# Sequence changes in a nanobody directed at a sigma-70 region 4 domain protein

A glutamate near the end of a target helix stood out at this site, meeting both CDR1 and CDR3 of the starting nanobody (VHH). The target was an RNA polymerase sigma factor 70 region 4 type 2 domain-containing protein from Bacillota. All structures and outcomes below reflect computed predictions of the interface, not laboratory measurements.

Target sequence: MIKMNEKKLNMFAKQEEYAALRNFIKIVESSGEGGMAASVKRAIDRELTRRQRQMVYMYYLEQMRMQDIADELGLSISSVSRTIKRGRRRLKSCLRYGGKALMDAMED

Starting binder: EVQLLESGGGEVQPGGSLRLSCAASGFFISIRHMSWYRQAPGKQREWVSTIYDDGSIKYAESVKGRFTISRDNAKNTLYLQMSSLRAEDTAVYYCAKIRLSSAGWPNAEPDYWGQGTLVTVKP

The predicted pose of the binder on its target:
Amino acid sequence: MIKMNEKKLNMFAKQEEYAALRNFIKIVESSGEGGMAASVKRAIDRELTRRQRQMVYMYYLEQMRMQDIADELGLSISSVSRTIKRGRRRLKSCLRYGGKALMDAMED
Amino acid sequence: EVQLLESGGGEVQPGGSLRLSCAASGFFISIRHMSWYRQAPGKQREWVSTIYDDGSIKYAESVKGRFTISRDNAKNTLYLQMSSLRAEDTAVYYCAKIRLSSAGWPNAEPDYWGQGTLVTVKP
């Protein structure tokens, strides 16, 4: 019987997606300079704009509310929300094409 | 919780070198402006250097060419390499996290400080 990755993704609640992306970034940022984690980190730096990476890290790693991010950066909450949405999409792409193998290897 | 822990201070001869470290937790230095400040006995705390979230760097005139700020994002650690030390560099050195919206240079206000590490340059 083949386990379909598609079903796992379809069962994601918003809270589970948040936790998965947070864990992905934590693993990437806690790893050393070599190996698969470094390659994934370079891909994140390439795929996300500096502002997207900044807000995604504030939102997922530092667990800041969007209003608190807006206040700290001097931006509107709608600007923060849009930037995080775009960054999330690109981060999910990084997870899909390389980061999933890394996370699976780290869970054992 | 945000924590900043400085280390690497000590006594050194004039012309000598020291490397200060600041281990950060509770936030990521790679997405913040990080600064070194110092306070000599009986004086106000003064700005030394800043590394910005985009990696750009600025120094106070009094330390240009002698001090180098850097960071290791993987270790979440800020550094200050000090060389050609002089008696006037004697101070407690503080690591500081700067609020991102505090764009006013050089008057950006730290929102968190470390406990400091003492550097003494012998006369």

Residues were numbered sequentially along each chain, not by an antibody scheme. That glutamate, target E72, formed a salt bridge with binder R32, hydrogen-bonded with L100 and S101, and lay near the like-charged D111. Binder F28 rested on target L61, binder I31 on target Q54, Y57 and M58, and binder D53 paired with target R50. Each mutant was compared with the template, meaning the best design up to that point.

## L100Q/S101Y

Mutant L100Q/S101Y, assessed against the target, showed essentially no change in predicted affinity. In CDR3, Q100 still lay against target E72 and L73 but lacked the leucine's backbone hydrogen bond. Y101 kept the main-chain pairing with E72, gave up the serine's side-chain hydrogen bond and reached target G74. These differences may have offset one another, and the starting design remained the template.

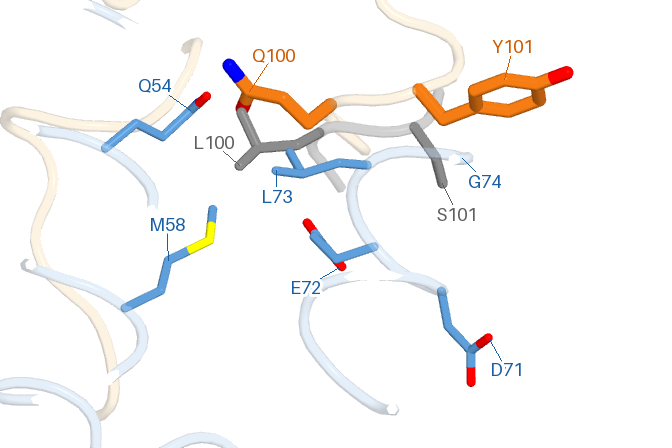
L100Q/S101Y beside target E72, L73 and G74, with old side chains in gray, new ones in orange and target residues in blue. These views use one predicted model apiece and draw its polar contacts as dashes; a bond that most other predictions lack is treated as absent in the text.

## F27H/D54N/S101D

The predicted effect of F27H/D54N/S101D was weaker binding. In the template, F27 grazed target E62, D54 lay against target R50, and S101 bonded to target E72. The mutant could not be placed reliably. Removing a negative charge near R50 or adding one near E72 could each have been unfavorable, but neither was examined alone.

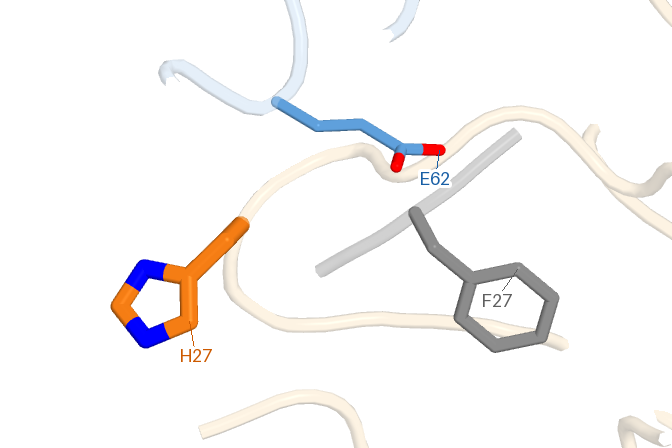
F27H near target E62, with the mutant superimposed on the template's pose.

## F28N/R32S/D54E

The binder bearing F28N/R32S/D54E was predicted to engage the target far less tightly than the template. No dependable binding geometry emerged. The changes removed the CDR1 ring that covered target L61, removed the arginine that bridged target E62 and E72, and lengthened the CDR2 acid beside target R50. Any of these might have contributed.

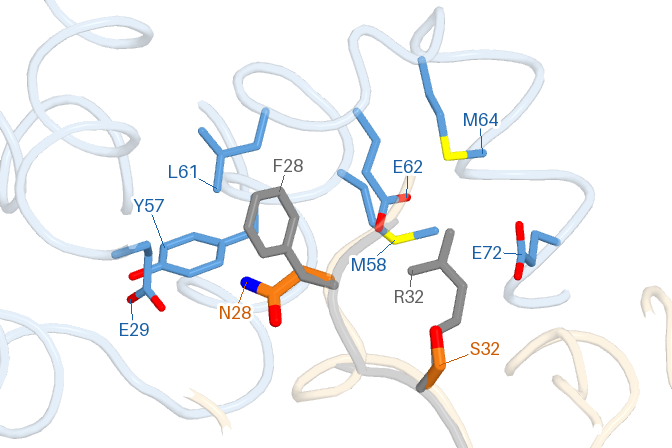
F28N/R32S overlaid on the template's pose, near target Y57, L61, E62 and E72.

## R32S

Once R32S alone was in the sequence, computed affinity was far lower. The arginine had formed salt bridges with target E62 and E72, and without it the complex had no well-defined arrangement. Serine was probably too short to reach across this acidic patch. This change could by itself account for a loss as large as the preceding one.

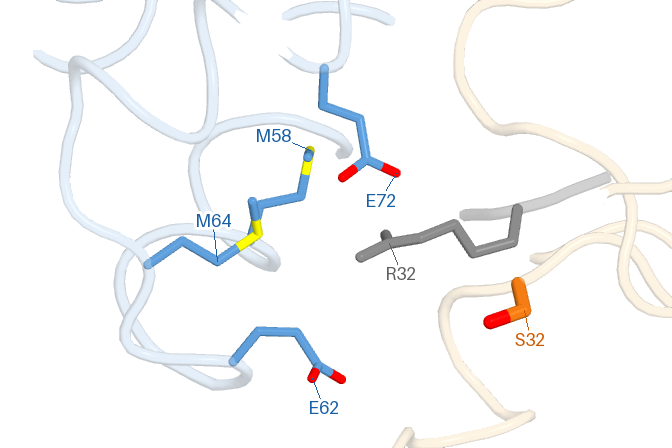
R32S among target M58, E62, M64 and E72.

## R99H

Under R99H, modelled binding was largely unaffected. The CDR3 arginine had only brushed target E72, whereas histidine settled against it. Despite its complementary charge, R99 had formed no salt bridge in this template, which may explain why it was replaceable. The change was not retained.

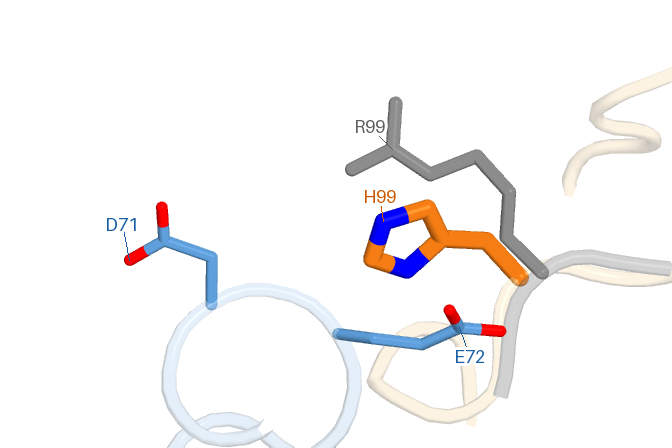
R99H next to target D71 and E72.

## F27I

Mutant F27I showed a large gain in predicted affinity. The CDR1 phenylalanine had scarcely reached target E62, while isoleucine packed against it. Binder F28 also gained contact with target Y57, and binder R32 with target E72 beyond its existing salt bridge. The smaller, branched side chain may have let the whole loop sit closer. This mutant became the template.

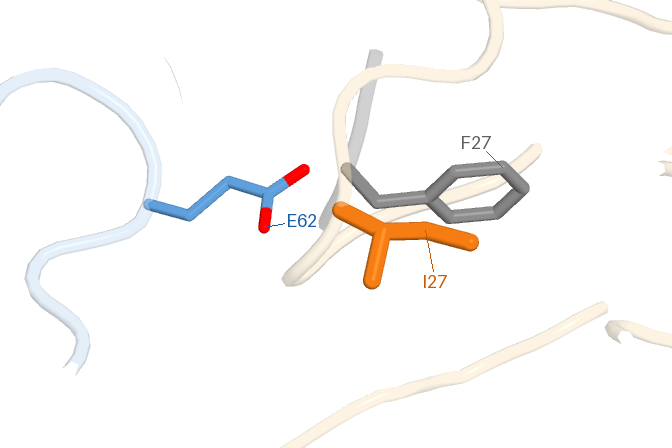
F27I beside target E62.

## F28R/R99K/L100V

The expected effect of F28R/R99K/L100V was much weaker binding. F28 had lain against target E29, Y57 and L61, whereas R28 reached only L61 and E62. K99 added contact with target D71, but V100 merely skimmed the surface where leucine had engaged target M58, E72 and L73. Binder S101 also lost its main-chain bond to E72. Poorer packing in both loops plausibly outweighed the gains, which included binder R32 meeting M58.

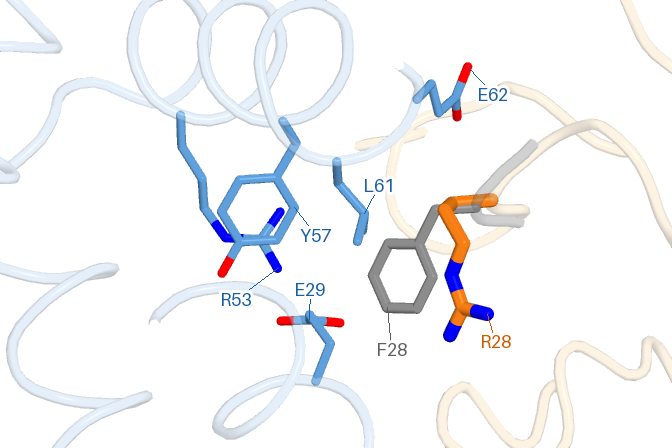
F28R with target E29, Y57, L61 and E62.

## F28W/R99I

The binder bearing F28W/R99I was modelled as holding the target far less tightly than the template. W28 contacted target L61 and E62 but lost E29 and Y57, while I99 lay on target E72 as arginine had. Elsewhere, binder R32 no longer packed against E72, and binder L100 lost both target M58 and a hydrogen bond to E72. The larger ring may have fitted poorly, although its effect was not separated from that of R99I.

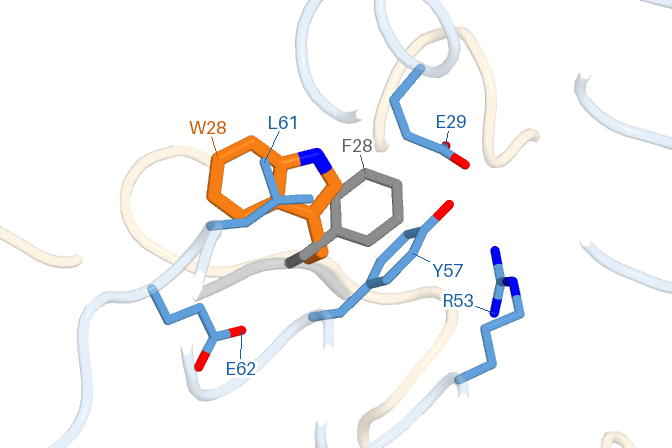
F28W with target E29, Y57, L61 and E62.

## L100T

With L100T in the sequence, predicted affinity was lower. Threonine hydrogen-bonded to target E72, and binder R99 gained a salt bridge there. However, position 100 lost its contact with target M58 and its main-chain pairing with E72, and binder F28 came off target Y57. The new polar contacts apparently did not compensate for the poorer fit of a short, β-branched residue.

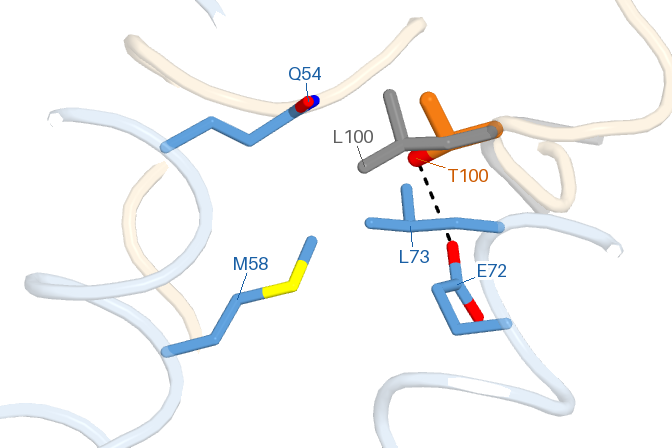
L100T near target Q54, M58, E72 and L73.

## G26Y/I27L/D111L

Under G26Y/I27L/D111L, computed binding was far worse. In the template, G26 had grazed target E62, I27 had rested on it, and D111 had sat near target E72. The mutant gave no trustworthy pose. Any relief of charge repulsion at position 111 may have been overwhelmed by added bulk at position 26, altered branching at 27 or a reshaped CDR3.

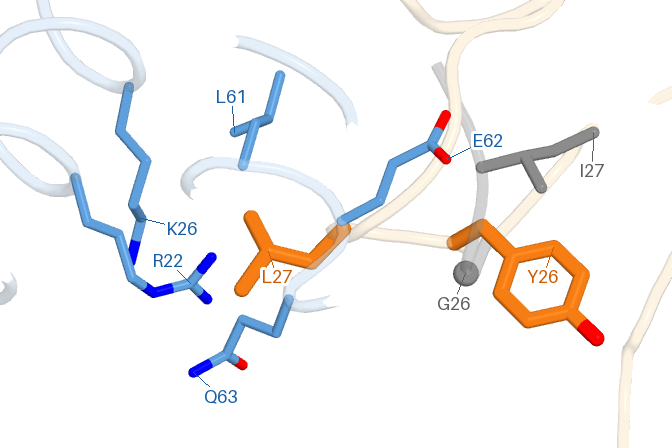
G26Y/I27L superimposed on the template's pose, near target K26, L61, E62 and Q63.

## D53Y

Mutant D53Y showed a large loss in predicted affinity. The CDR2 aspartate had hydrogen-bonded to target Q54, and with tyrosine the binder's placement became uncertain. A small acid probably suited this basic stretch, which included target R50, R51 and R53, better than a bulky neutral ring did.

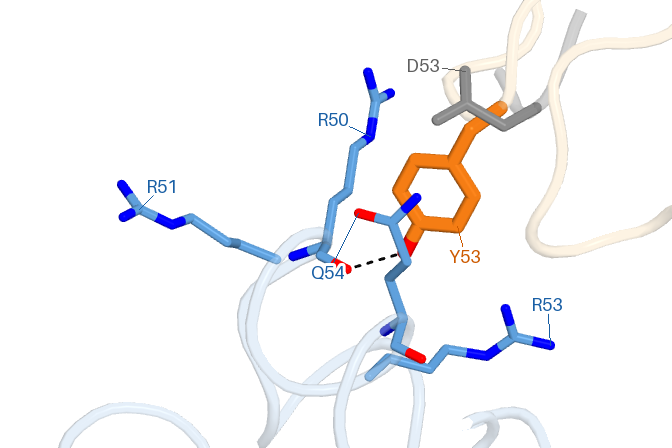
D53Y facing target R50, R51, R53 and Q54.

## I27R

The predicted effect of I27R was much weaker binding. Isoleucine had packed against target E62, and although arginine offered an opposite charge, no convincing complex resulted. Together with F27I, this suggested that compact nonpolar shape mattered more here than charge complementarity.

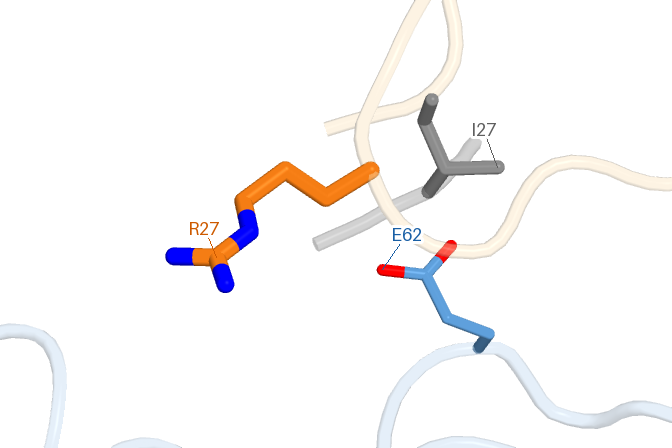
I27R beside target E62.

## F28V/R32K/S101D

The binder bearing F28V/R32K/S101D was expected to engage the target far less tightly than the template, and its pose was unresolved. Valine lacked the ring that had spanned target E29, Y57 and L61. Lysine kept the charge but not the geometry of the arginine between target E62 and E72, and D101 brought another acid toward E72. The individual costs could not be distinguished.

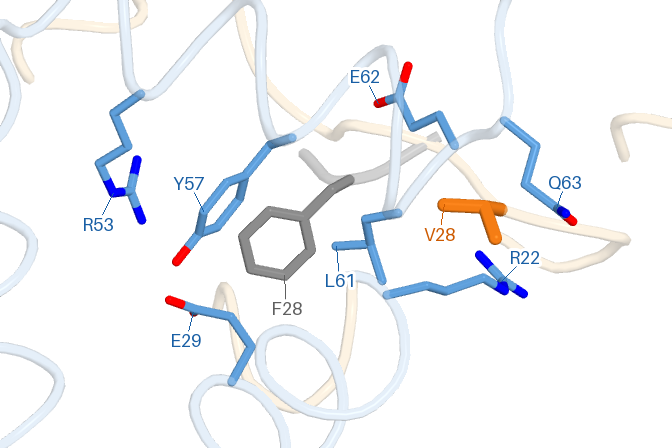
F28V overlaid on the template's pose, with target E29, Y57, L61 and E62.

## F28N/S101F

Once F28N/S101F was introduced, computed affinity was far lower. The template's F28 had covered target Y57 and L61, and its S101 had adjoined target E72 and L73, but the mutant's contacts could not be assigned. Because an aromatic residue at 101 had been tolerated in L100Q/S101Y, loss of the F28 ring seemed the likelier cause, though this was not isolated.

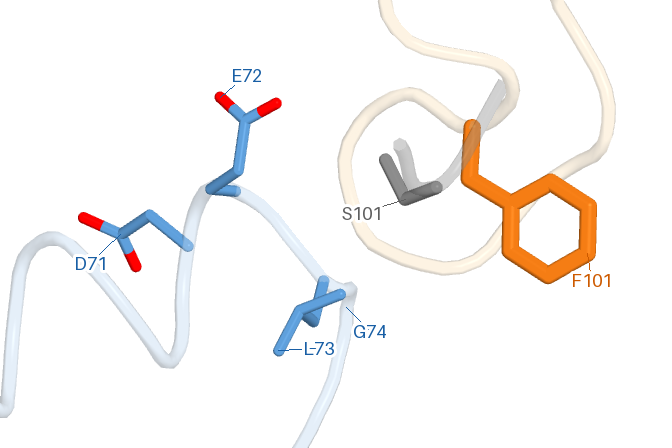
S101F superimposed on the template's pose, near target E72, L73 and G74.

## I31R/D53Y

Under I31R/D53Y, modelled binding was far worse. In CDR1, I31 had nestled against target Q54, Y57 and M58, a largely nonpolar surface that would probably suit arginine poorly. No reliable pose was obtained. Since D53Y alone had already caused a large loss, the effect of I31R remained unknown.

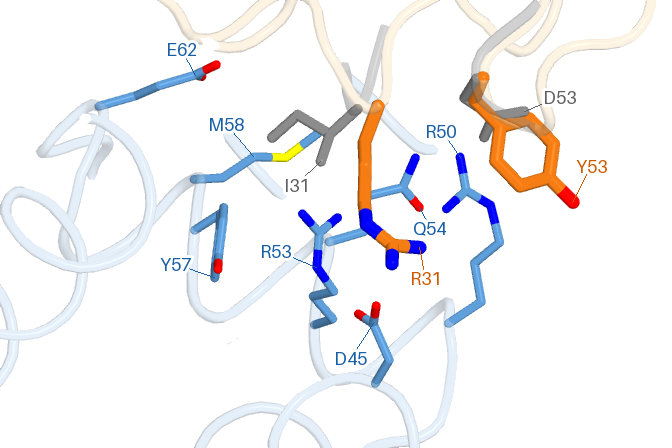
I31R/D53Y overlaid on the template's pose, with target R50, Q54, Y57 and M58.

## R32Y/A103P

Mutant R32Y/A103P showed a gain in predicted affinity. In place of the arginine's salt bridges, Y32 packed against target M58, E62 and E72 and hydrogen-bonded to E62, while binder L100 lost its contact with M58. Position 32 thus seemed to need reach and a hydrogen-bond donor more than a charge. Neither residue at 103 touched the target consistently, but proline may have helped by stiffening CDR3. Both changes joined F27I in the template.

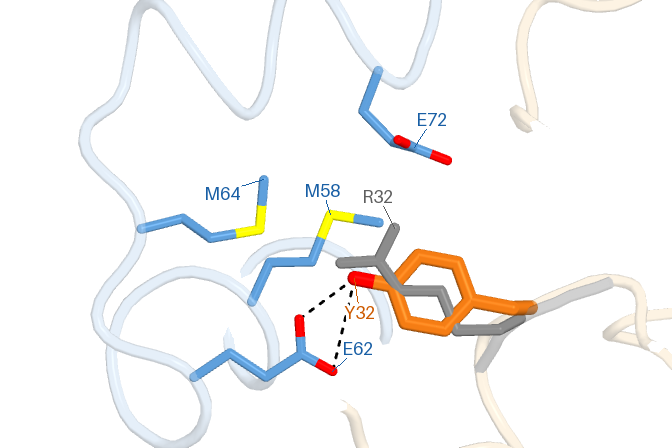
R32Y among target M58, E62, M64 and E72.

## S30G/R99K/L100Q

The predicted effect of S30G/R99K/L100Q was stronger binding. K99 lay against target E72, which arginine had only brushed in this template. Q100 reproduced the leucine's backbone hydrogen bond and its packing on target E72 and L73, and binder G30, like the serine before it, only grazed target R53. Binder D54 lost contact with target R50. These small shifts did not clearly explain the gain. All three changes were retained.

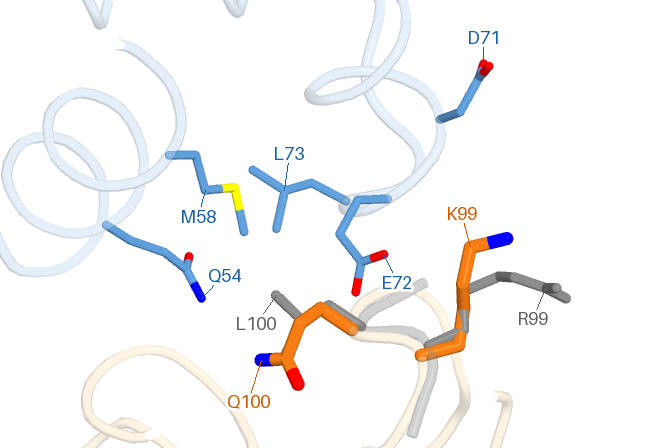
R99K/L100Q near target M58, D71, E72 and L73.

## The resulting design and the target's preferences

The best design carried F27I/S30G/R32Y/R99K/L100Q/A103P. It had a confidently modelled interface and was predicted to bind far better than the starting nanobody. Its contacts also included a salt bridge from binder K97 to target E72, and framework A74 resting on target S30.

Final binder: EVQLLESGGGEVQPGGSLRLSCAASGIFIGIYHMSWYRQAPGKQREWVSTIYDDGSIKYAESVKGRFTISRDNAKNTLYLQMSSLRAEDTAVYYCAKIKQSSPGWPNAEPDYWGQGTLVTVKP

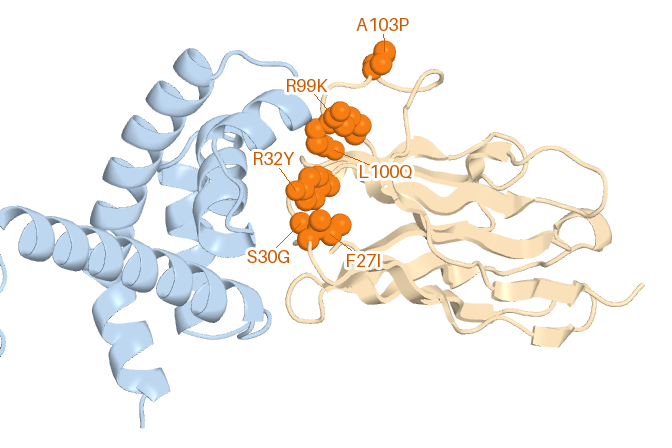
The whole final complex, with the target in pale blue, the binder in pale orange and side chains that differ from the start as orange spheres.

The predictions favored a binder whose CDR1 packed closely on the target surface from Q54 to E62. This meant a compact isoleucine at 27, phenylalanine at 28, the original isoleucine at 31, and a long hydrogen-bonding residue at 32, either arginine or the tyrosine that arrived with P103. In CDR2, they favored a small acid at 53 facing target R50 and Q54. In CDR3, they favored backbone hydrogen bonds to target E72 and packing on L73, with leucine or glutamine at 100 and serine kept at 101, while position 99 was more permissive.

The predictions disfavored arginine at binder position 27, serine at 32, tyrosine at 53 and threonine at 100. Every mutant that replaced F28 or placed aspartate at 101 also lost predicted affinity, though always alongside other changes. Even around the target's glutamates, close fit appeared to count for more than added positive charge.